The target is a DUF922 domain-containing protein from Mesorhizobium.

Target sequence: MLRGGDTDQLAKGQESDQRGNHLGHKHAWMFLLVNLALLGLGSREADARLRVTEKTEYFAVSGTSIAELLDSLRRAHSNFDAETHWDVSVNHTWRQSGKTCRMTSVDVSLKLTVLLPKLATKVPPDVQARWDKFLAGVIVHENGHVKLYKSTAKDLDRSLGALSRSCDVFLRDAAAVTQDGYKRMQKANDDYDAETDHGAKQGGTLF

Starting minibinder sequence: MDLYEAEEDAIEEIQRLIDDPDDVEASLNVRMRFSDGDPEPEELEIPFSQRDLDDDDPDDVYRFYIRVVRD

Backbone model:
Amino acid sequence: MLRGGDTDQLAKGQESDQRGNHLGHKHAWMFLLVNLALLGLGSREADARLRVTEKTEYFAVSGTSIAELLDSLRRAHSNFDAETHWDVSVNHTWRQSGKTCRMTSVDVSLKLTVLLPKLATKVPPDVQARWDKFLAGVIVHENGHVKLYKSTAKDLDRSLGALSRSCDVFLRDAAAVTQDGYKRMQKANDDYDAETDHGAKQGGTLF
Amino acid sequence: MDLYEAEEDAIEEIQRLIDDPDDVEASLNVRMRFSDGDPEPEELEIPFSQRDLDDDDPDDVYRFYIRVVRD
């Protein structure tokens, strides 16, 4: 019936989900909630079909003045650009019944590498203070990218999960949806970089 | 080479390998790798498998694999 797991709380004594509220009280009200939950269960994947793996890598930045740190950042950034990548994997299964092909499962996996600078030298307190603010801004910026990749990947998962077509076009249409999803991921993140001046507007700059 | 074109060619090849339209379950994984700052993907990998649900032999699985790297 229901697959085990965490969602059985929808039908049985919700533990203290404090926001809840609606689980409040009365039996008639519980009956309404159960009906709404059942309507939702049939719409999509029953569980998280998006998997995100985040890996943090560090690169050393050296210097004792802001100018020296900027030079070190520029050199380090140039070295890591050639090795930085991100991966999207879309696994989907479908079933053919007659001439109709219907998506039966979609799993989207993201592997994201977040590169963070790490101060490798001891610096004066005023330089350290500016470094700390800079690093905080870099982290805010990178977290914005991660959030955008997650949200655009959820949109892709939703679009694929709803796909049902004549089988002679099913794979072509699925590929088109996936390619559009990749382009939307890239555009959202490019727009974010342009809007934030690559994080400089969020404090991710030593200038 | 445009890796989106390579994906389309792979899809056409996979469709040619599907020879029985009824009661088939199939799985496709499309993985693309992107470099930071490059709008074009640099690597495409497509494992595909298909199993006829009416077949008694659980080992009777059709497989296809392609990997394309730009440059």
């Amino acid at each position: 019936m229901l697959r085990g797991g965490d969602t059985d709380q929808l039908a049985k004594g919700q533990e203290s989900d404090q926001r809840g509220n609606h689980l409040g009280h009365k039996h008639a009200w519980m009956f309404l909630l159960v009906n709404l939950a059942l309507l939702g269960l049939g719409s999509r994947e029953a569980d998280a079909r998006l998997r995100v793996t985040e890996k943090t890598e560090y690169f050393a930045v050296s210097g004792t003045s802001i100018a020296e740190l900027l030079d070190s950042l520029r050199r380090a950034h140039s070295n890591f650009d050639a090795e930085t990548h991100w991966d999207v994997s879309v696994n989907h299964t479908w079933r053919q019944s007659g001439k109709t092909c219907r998506m039966t499962s979609v799993d989207v996996s993201l592997k994201l590498t977040v590169l963070l600078p790490k101060l490798a030298t001891k610096v004066p307190p005023d330089v350290q203070a500016r470094w700390d603010k800079f690093l905080a801004g870099v982290i805010v910026h990178e977290n914005g990218h991660v959030k955008l990749y997650k949200s655009t990947a959820k949109d892709l998962d939703r679009s694929l999960g709803a796909l049902s077509r004549s089988c002679d076009v099913f794979l072509r249409d699925a590929a088109a949806v996936t390619q559009d999803g990749y382009k939307r991921m890239q555009k959202a993140n490019d727009d974010y970089d342009a809007e934030t001046d690559h994080g400089a507007k969020q404090g991710g700059t030593l200038f | 080479m445009d890796l989106y074109e390579a994906e389309e060619d792979a899809i056409e090849e996979i469709q040619r390998l599907i020879d029985d339209p009824d009661d088939v379950e199939a799985s496709l994984n499309v993985r693309m790798r992107f470099s930071d700052g490059d709008p074009e993907p640099e690597e495409l990998e497509i494992p595909f498998s298909q199993r006829d649900l009416d077949d008694d032999d659980p080992d009777d699985v059709y497989r296809f694999y392609i990997r394309v790297v730009r440059d």

All structures here are modelled, and every effect on binding is a prediction drawn from them, not a measurement.

P21T probably makes little difference to binding. The binder's loop residue Pro21 only grazes target Gln96 and Gly98. With threonine, the pose shifts and the backbone hydrogen-bonds to Gln96, but without evident benefit, so the starting design remains the reference.

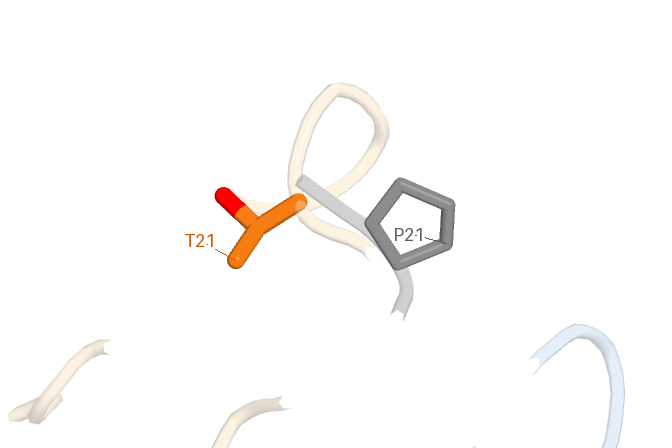
P21T, with the old binder laid onto the new pose; old side chains are gray, new ones orange and target residues blue, though none is close enough to appear here. Only one of the repeated predictions is pictured each time, with dashes for its possible hydrogen bonds; the text follows the consensus of the predictions, so the two can differ.

For the F34M mutant, binding probably deteriorates. Phe34, in the binder's first strand, pairs its backbone with target Trp86 and rests against Trp86, Tyr182 and Gln186. The mutant cannot be placed reliably, suggesting that flexible methionine is a poor substitute for a flat ring among these aromatic neighbours.

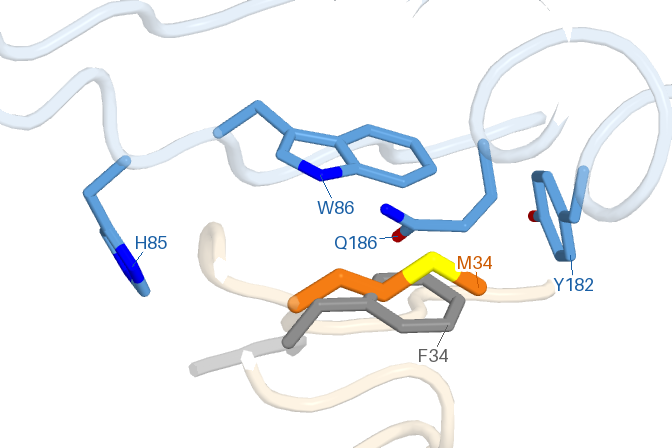
F34M beside target His85, Trp86, Tyr182 and Gln186.

With D22Q, V30Y and P39Q, the complex is predicted to form much less readily. In the reference, binder Asp22 is peripheral, Val30 pairs with the backbone of target Val90, and the Pro39 backbone hydrogen-bonds to target Gln186. No dependable pose emerges for the mutant. Tyrosine may crowd the paired strands, but its effect is not isolated.

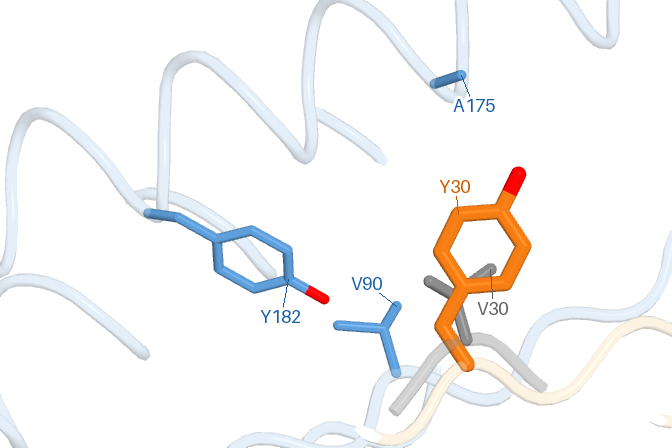
V30Y laid onto the earlier pose, with target Val90, Ala175 and Tyr182.

Y4Q, E7V and R33H together weaken predicted binding relative to the reference. Tyr4 and Glu7, on the binder's first helix, both engage target Gln179, while binder Arg33 forms a salt bridge with target Asp87. The mutant's placement is uncertain, and changes to either the helix or the strand could be responsible.

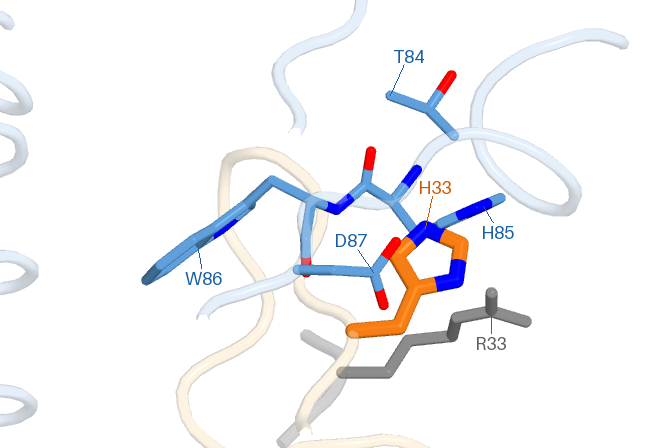
R33H laid onto the earlier pose, with target Thr84, His85, Trp86 and Asp87.

P39Y probably impairs binding. The binder's Pro39 bonds to target Gln186 through its backbone, which tyrosine could in principle also do, yet the mutant finds no convincing pose. Proline's rigidity may hold this loop in a suitable shape.

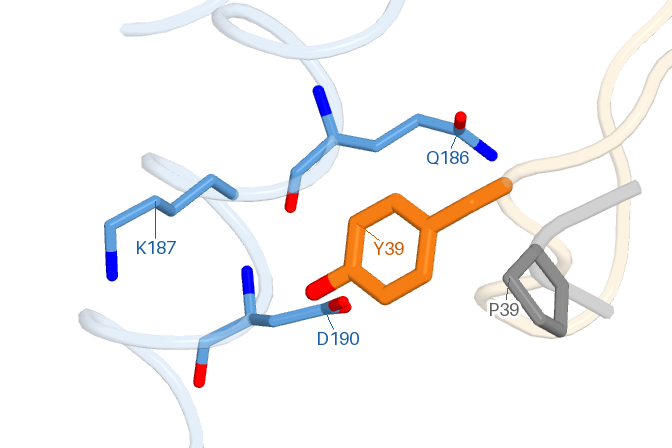
P39Y laid onto the earlier pose, with target Gln186, Lys187 and Asp190.

For the E7F mutant, binding probably improves greatly. Glu7, on the binder's first helix, offers only a hydrogen bond to target Gln179, whereas phenylalanine lies against Ala175, Thr178, Gln179 and Tyr182 of the target helix. The pose shifts, bringing binder Ile11 onto Ala175 and letting binder Val30 pack against Tyr182 and hydrogen-bond to it through the backbone. This surface appears to reward nonpolar coverage more than a polar bond. The mutant becomes the reference.

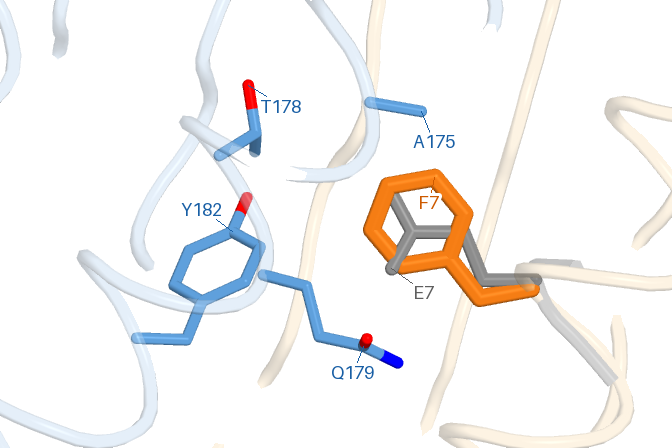
E7F with target Ala175, Thr178, Gln179 and Tyr182, the old binder laid onto the new pose.

With S27T, R33V and F34S, the complex is expected to form far less readily. These substitutions in the binder's first strand replace the serine bonded to target Asn91, the arginine paired with Asp87, and the ring lodged among Trp86, Val88, Tyr182 and Gln186. Losing the ring is a plausible cause, given F34M, but there is no reliable pose to inspect.

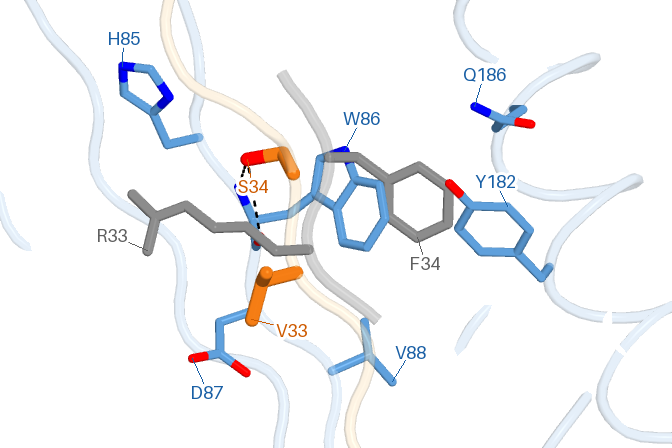
F34S and R33V with target His85, Trp86, Asp87, Val88, Tyr182 and Gln186.

S35D sharply weakens predicted binding relative to the reference. Binder Ser35 only brushes the target strand, while aspartate packs against target His85 and hydrogen-bonds to it. However, the pose shifts, separating binder Phe7 from target Tyr182 and binder Phe34 from target Val88, and breaking Arg33's salt bridge to target Asp87. The local gain seems to cost more valuable contacts elsewhere.

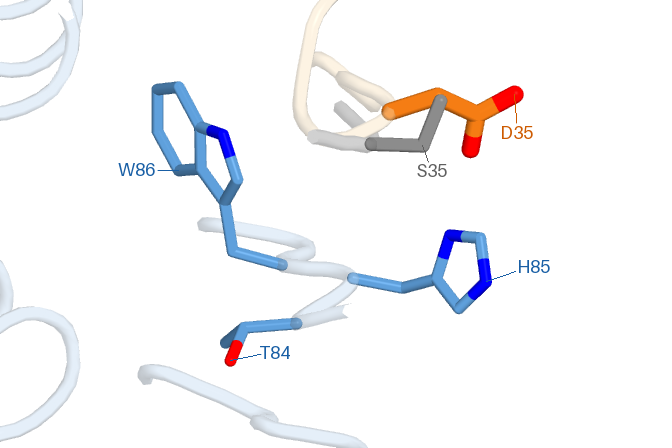
S35D beside target Thr84, His85 and Trp86.

F34S alone probably impairs binding severely. A small, polar serine cannot cover target Trp86, Val88, Tyr182 and Gln186 as the binder's ring does, and the complex is poorly defined. This substitution could by itself account for the loss seen when it accompanies S27T and R33V.

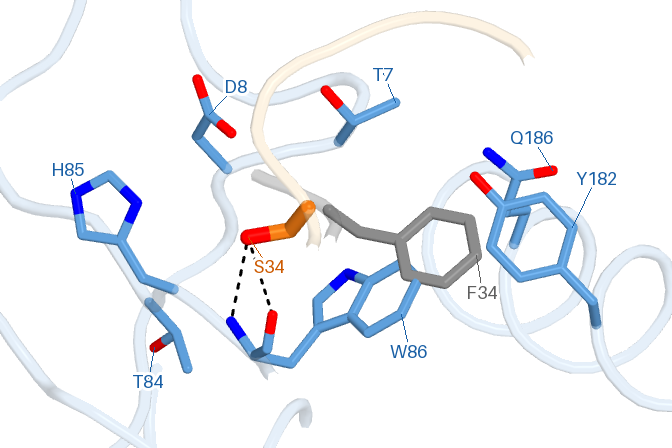
F34S with nearby target residues, including Trp86, Tyr182 and Gln186.

For the mutant carrying D22Y, N29F and R33Y, binding probably deteriorates greatly. Binder Asn29 hydrogen-bonds to target Ser89 and touches Asn91, binder Arg33 pairs with target Asp87, and binder Asp22 is marginal. Bulky rings may suit this polar face poorly, although the mutant's contacts cannot be established.

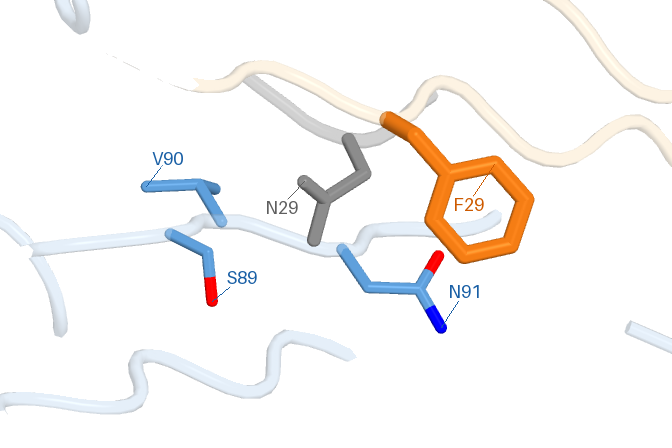
N29F beside target Ser89, Val90 and Asn91.

Upon D23E, the complex is predicted to form much less readily. Asp23, at the start of the binder's first strand, makes a salt bridge with target Arg95. Glutamate instead touches and hydrogen-bonds to target Ser97 in a shifted pose. Since the charge is unchanged, side-chain length seems to matter for this ion pair.

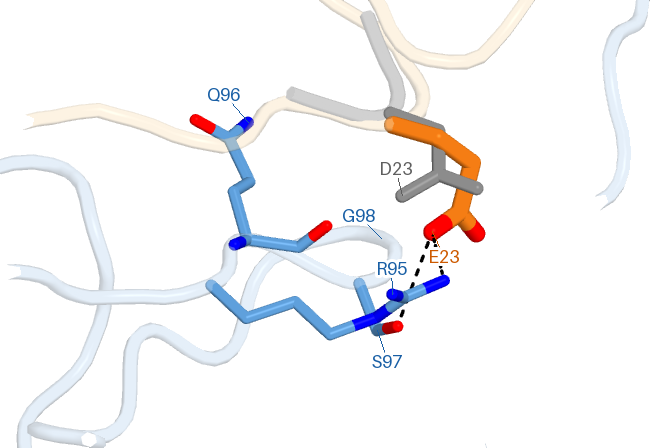
D23E with target Arg95, Gln96, Ser97 and Gly98, the old binder laid onto the new pose.

F7E, D23E and D36G leave computed binding far below the reference. Binder residue 7 retreats from broad helix packing to contact with target Gln179, residue 23 loses target Arg95, and Gly36 keeps only backbone pairing with target Thr84. Binder Ile14 and Val24 also part from target Leu171 and Gln96, respectively. Glutamate is already disfavored at both 7 and 23, so the role of D36G is unclear.

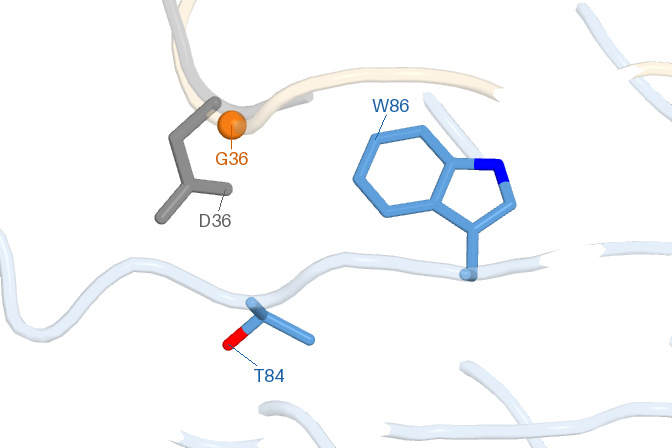
D36G with target Thr84 and Trp86, the old binder laid onto the new pose.

S35P, D38G and V68I probably impair binding severely. Binder Ser35 and Asp38 scarcely reach the target, and Val68 has no consistent contact, so lost contacts do not explain the result. The mutant has no settled pose; proline may distort the strand's end, or glycine may loosen the following loop.

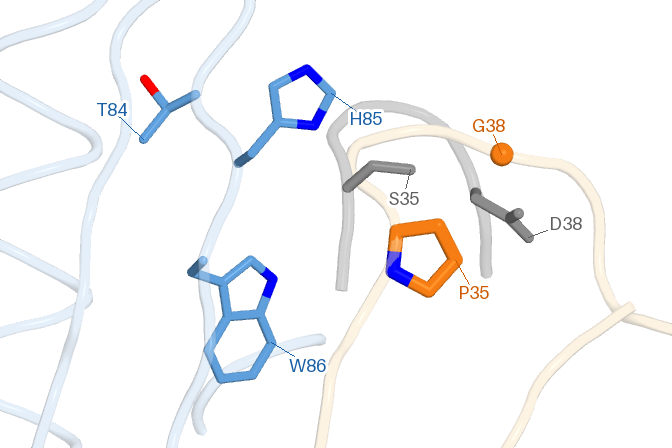
S35P and D38G near target Thr84, His85 and Trp86.

For the mutant carrying M32S, S35T and Y65Q, binding probably deteriorates markedly. Binder Ser32 keeps methionine's backbone pairing with target Val88 and contact with Tyr182, even adding a hydrogen bond to the latter, while binder positions 35 and 65 remain peripheral. In the shifted pose, binder Glu25 reaches target Thr93, but Phe7, Ile14 and Val24 lose packing against target Tyr182, Leu171 and Gln96, respectively. These losses plausibly outweigh the gains, though no single substitution can be blamed.

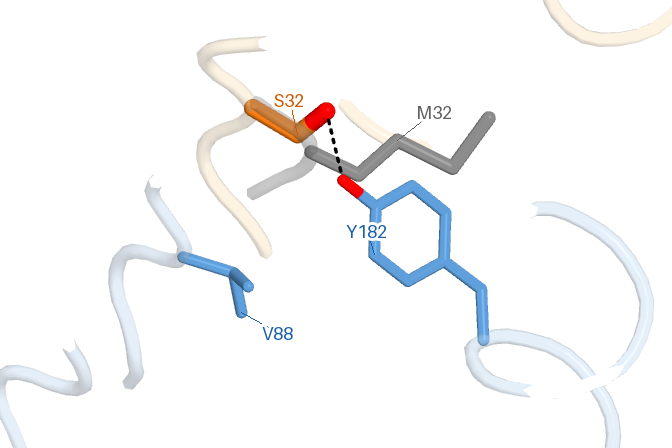
M32S beside target Val88 and Tyr182.

With I18G, N29Q and R63K, the complex is expected to form far less readily. Binder Ile18 and Arg63 only skim the target, whereas Asn29 engages target Ser89 and Asn91. A longer amide might fit badly there, or glycine might destabilize the loop after the helix, but the mutant yields no trustworthy pose to support either idea.

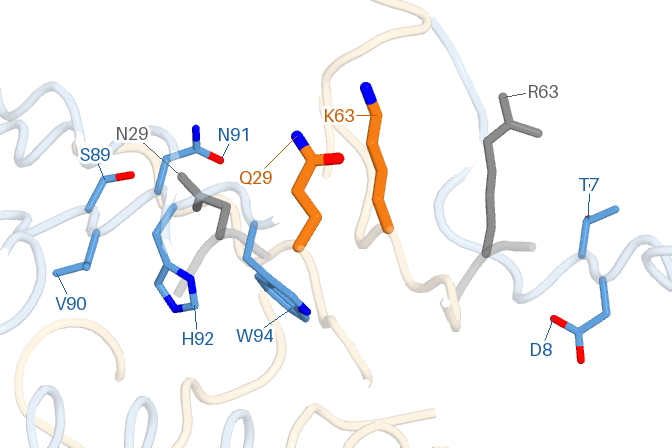
R63K and N29Q laid onto the earlier pose, with target residues including Thr7, Asp8, Ser89 and Asn91.

E8D, R33V and G37S together improve predicted binding over the reference. On the binder helix, Asp8 hydrogen-bonds to target Gln179, which Glu8 hardly touches. In the loop, Ser37 bonds to target Glu83, where glycine has no lasting contact. Binder Val33 gives up the salt bridge but still rests against target Asp87. The pose shifts, adding hydrogen bonds from binder Asp20 and Asp23 to target Gln96 and from binder Leu28 to target His92. The gain belongs to the combination, which is carried forward as the reference.

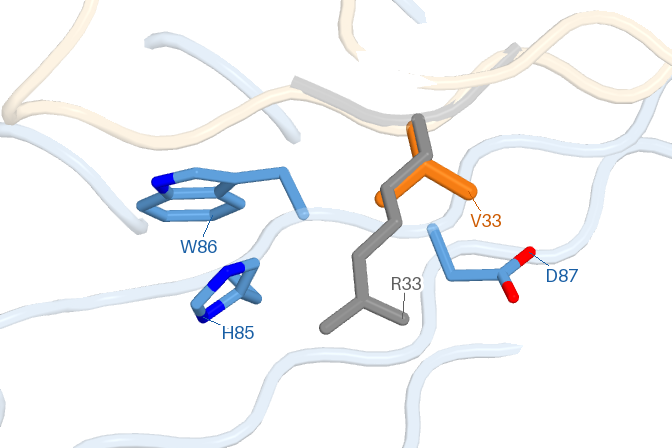
R33V beside target His85, Trp86 and Asp87.

P41V probably impairs binding greatly. The binder's loop residue Pro41 only grazes target Gln186, and valine makes no stable contact, yet the pose shifts and binder Phe7 leaves target Tyr182. The effect appears indirect, perhaps through loop shape, and the reference is kept.

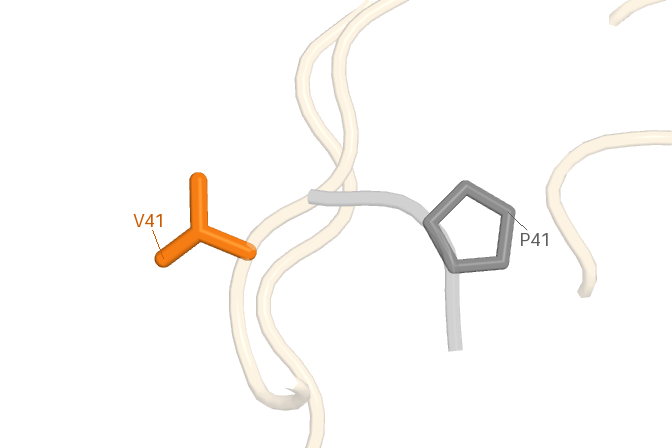
P41V, with the old binder laid onto the new pose and no target residue near enough to draw.

The best design overall carries E7F, E8D, R33V and G37S. Its interface is modelled with confidence, and it is predicted to bind far better than the starting design.

Final sequence: MDLYEAFDDAIEEIQRLIDDPDDVEASLNVRMVFSDSDPEPEELEIPFSQRDLDDDDPDDVYRFYIRVVRD

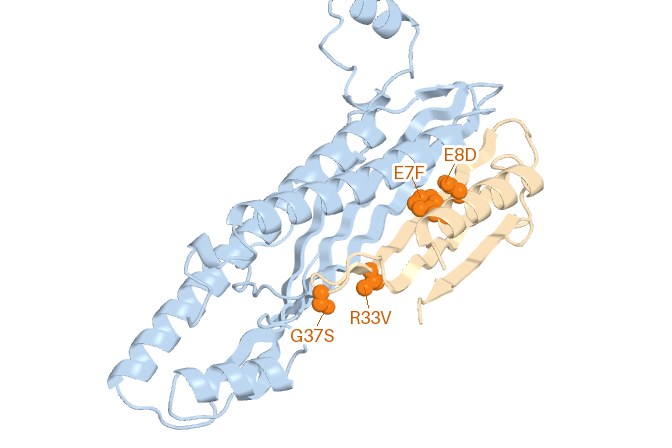
The final complex, with the target pale blue, the binder pale orange and side chains that differ from the start as orange spheres.

The predictions favor a binder whose backbone, from residue 23 to 36, pairs with the target strand from Gln96 to Thr84, while its first helix covers the target helix from Leu171 to Gln186. The clearest preferences are for phenylalanine at binder positions 7 and 34, both against target Tyr182, and for the short aspartate at 23, opposite target Arg95. Binder Tyr4, Ile11, Ile14, Val30 and Met32 extend the packing on the target helix. Asp8 and Ser37 are favored as short hydrogen-bonding groups in combination with Val33, where a salt bridge appears dispensable.

The predictions argue against methionine or serine at binder position 34, glutamate at 7 or 23, aspartate at 35, and the replacements tried for the loop prolines at 39 and 41. They also disfavor new polar contacts that come at the expense of the packing between binder Phe7 and target Tyr182.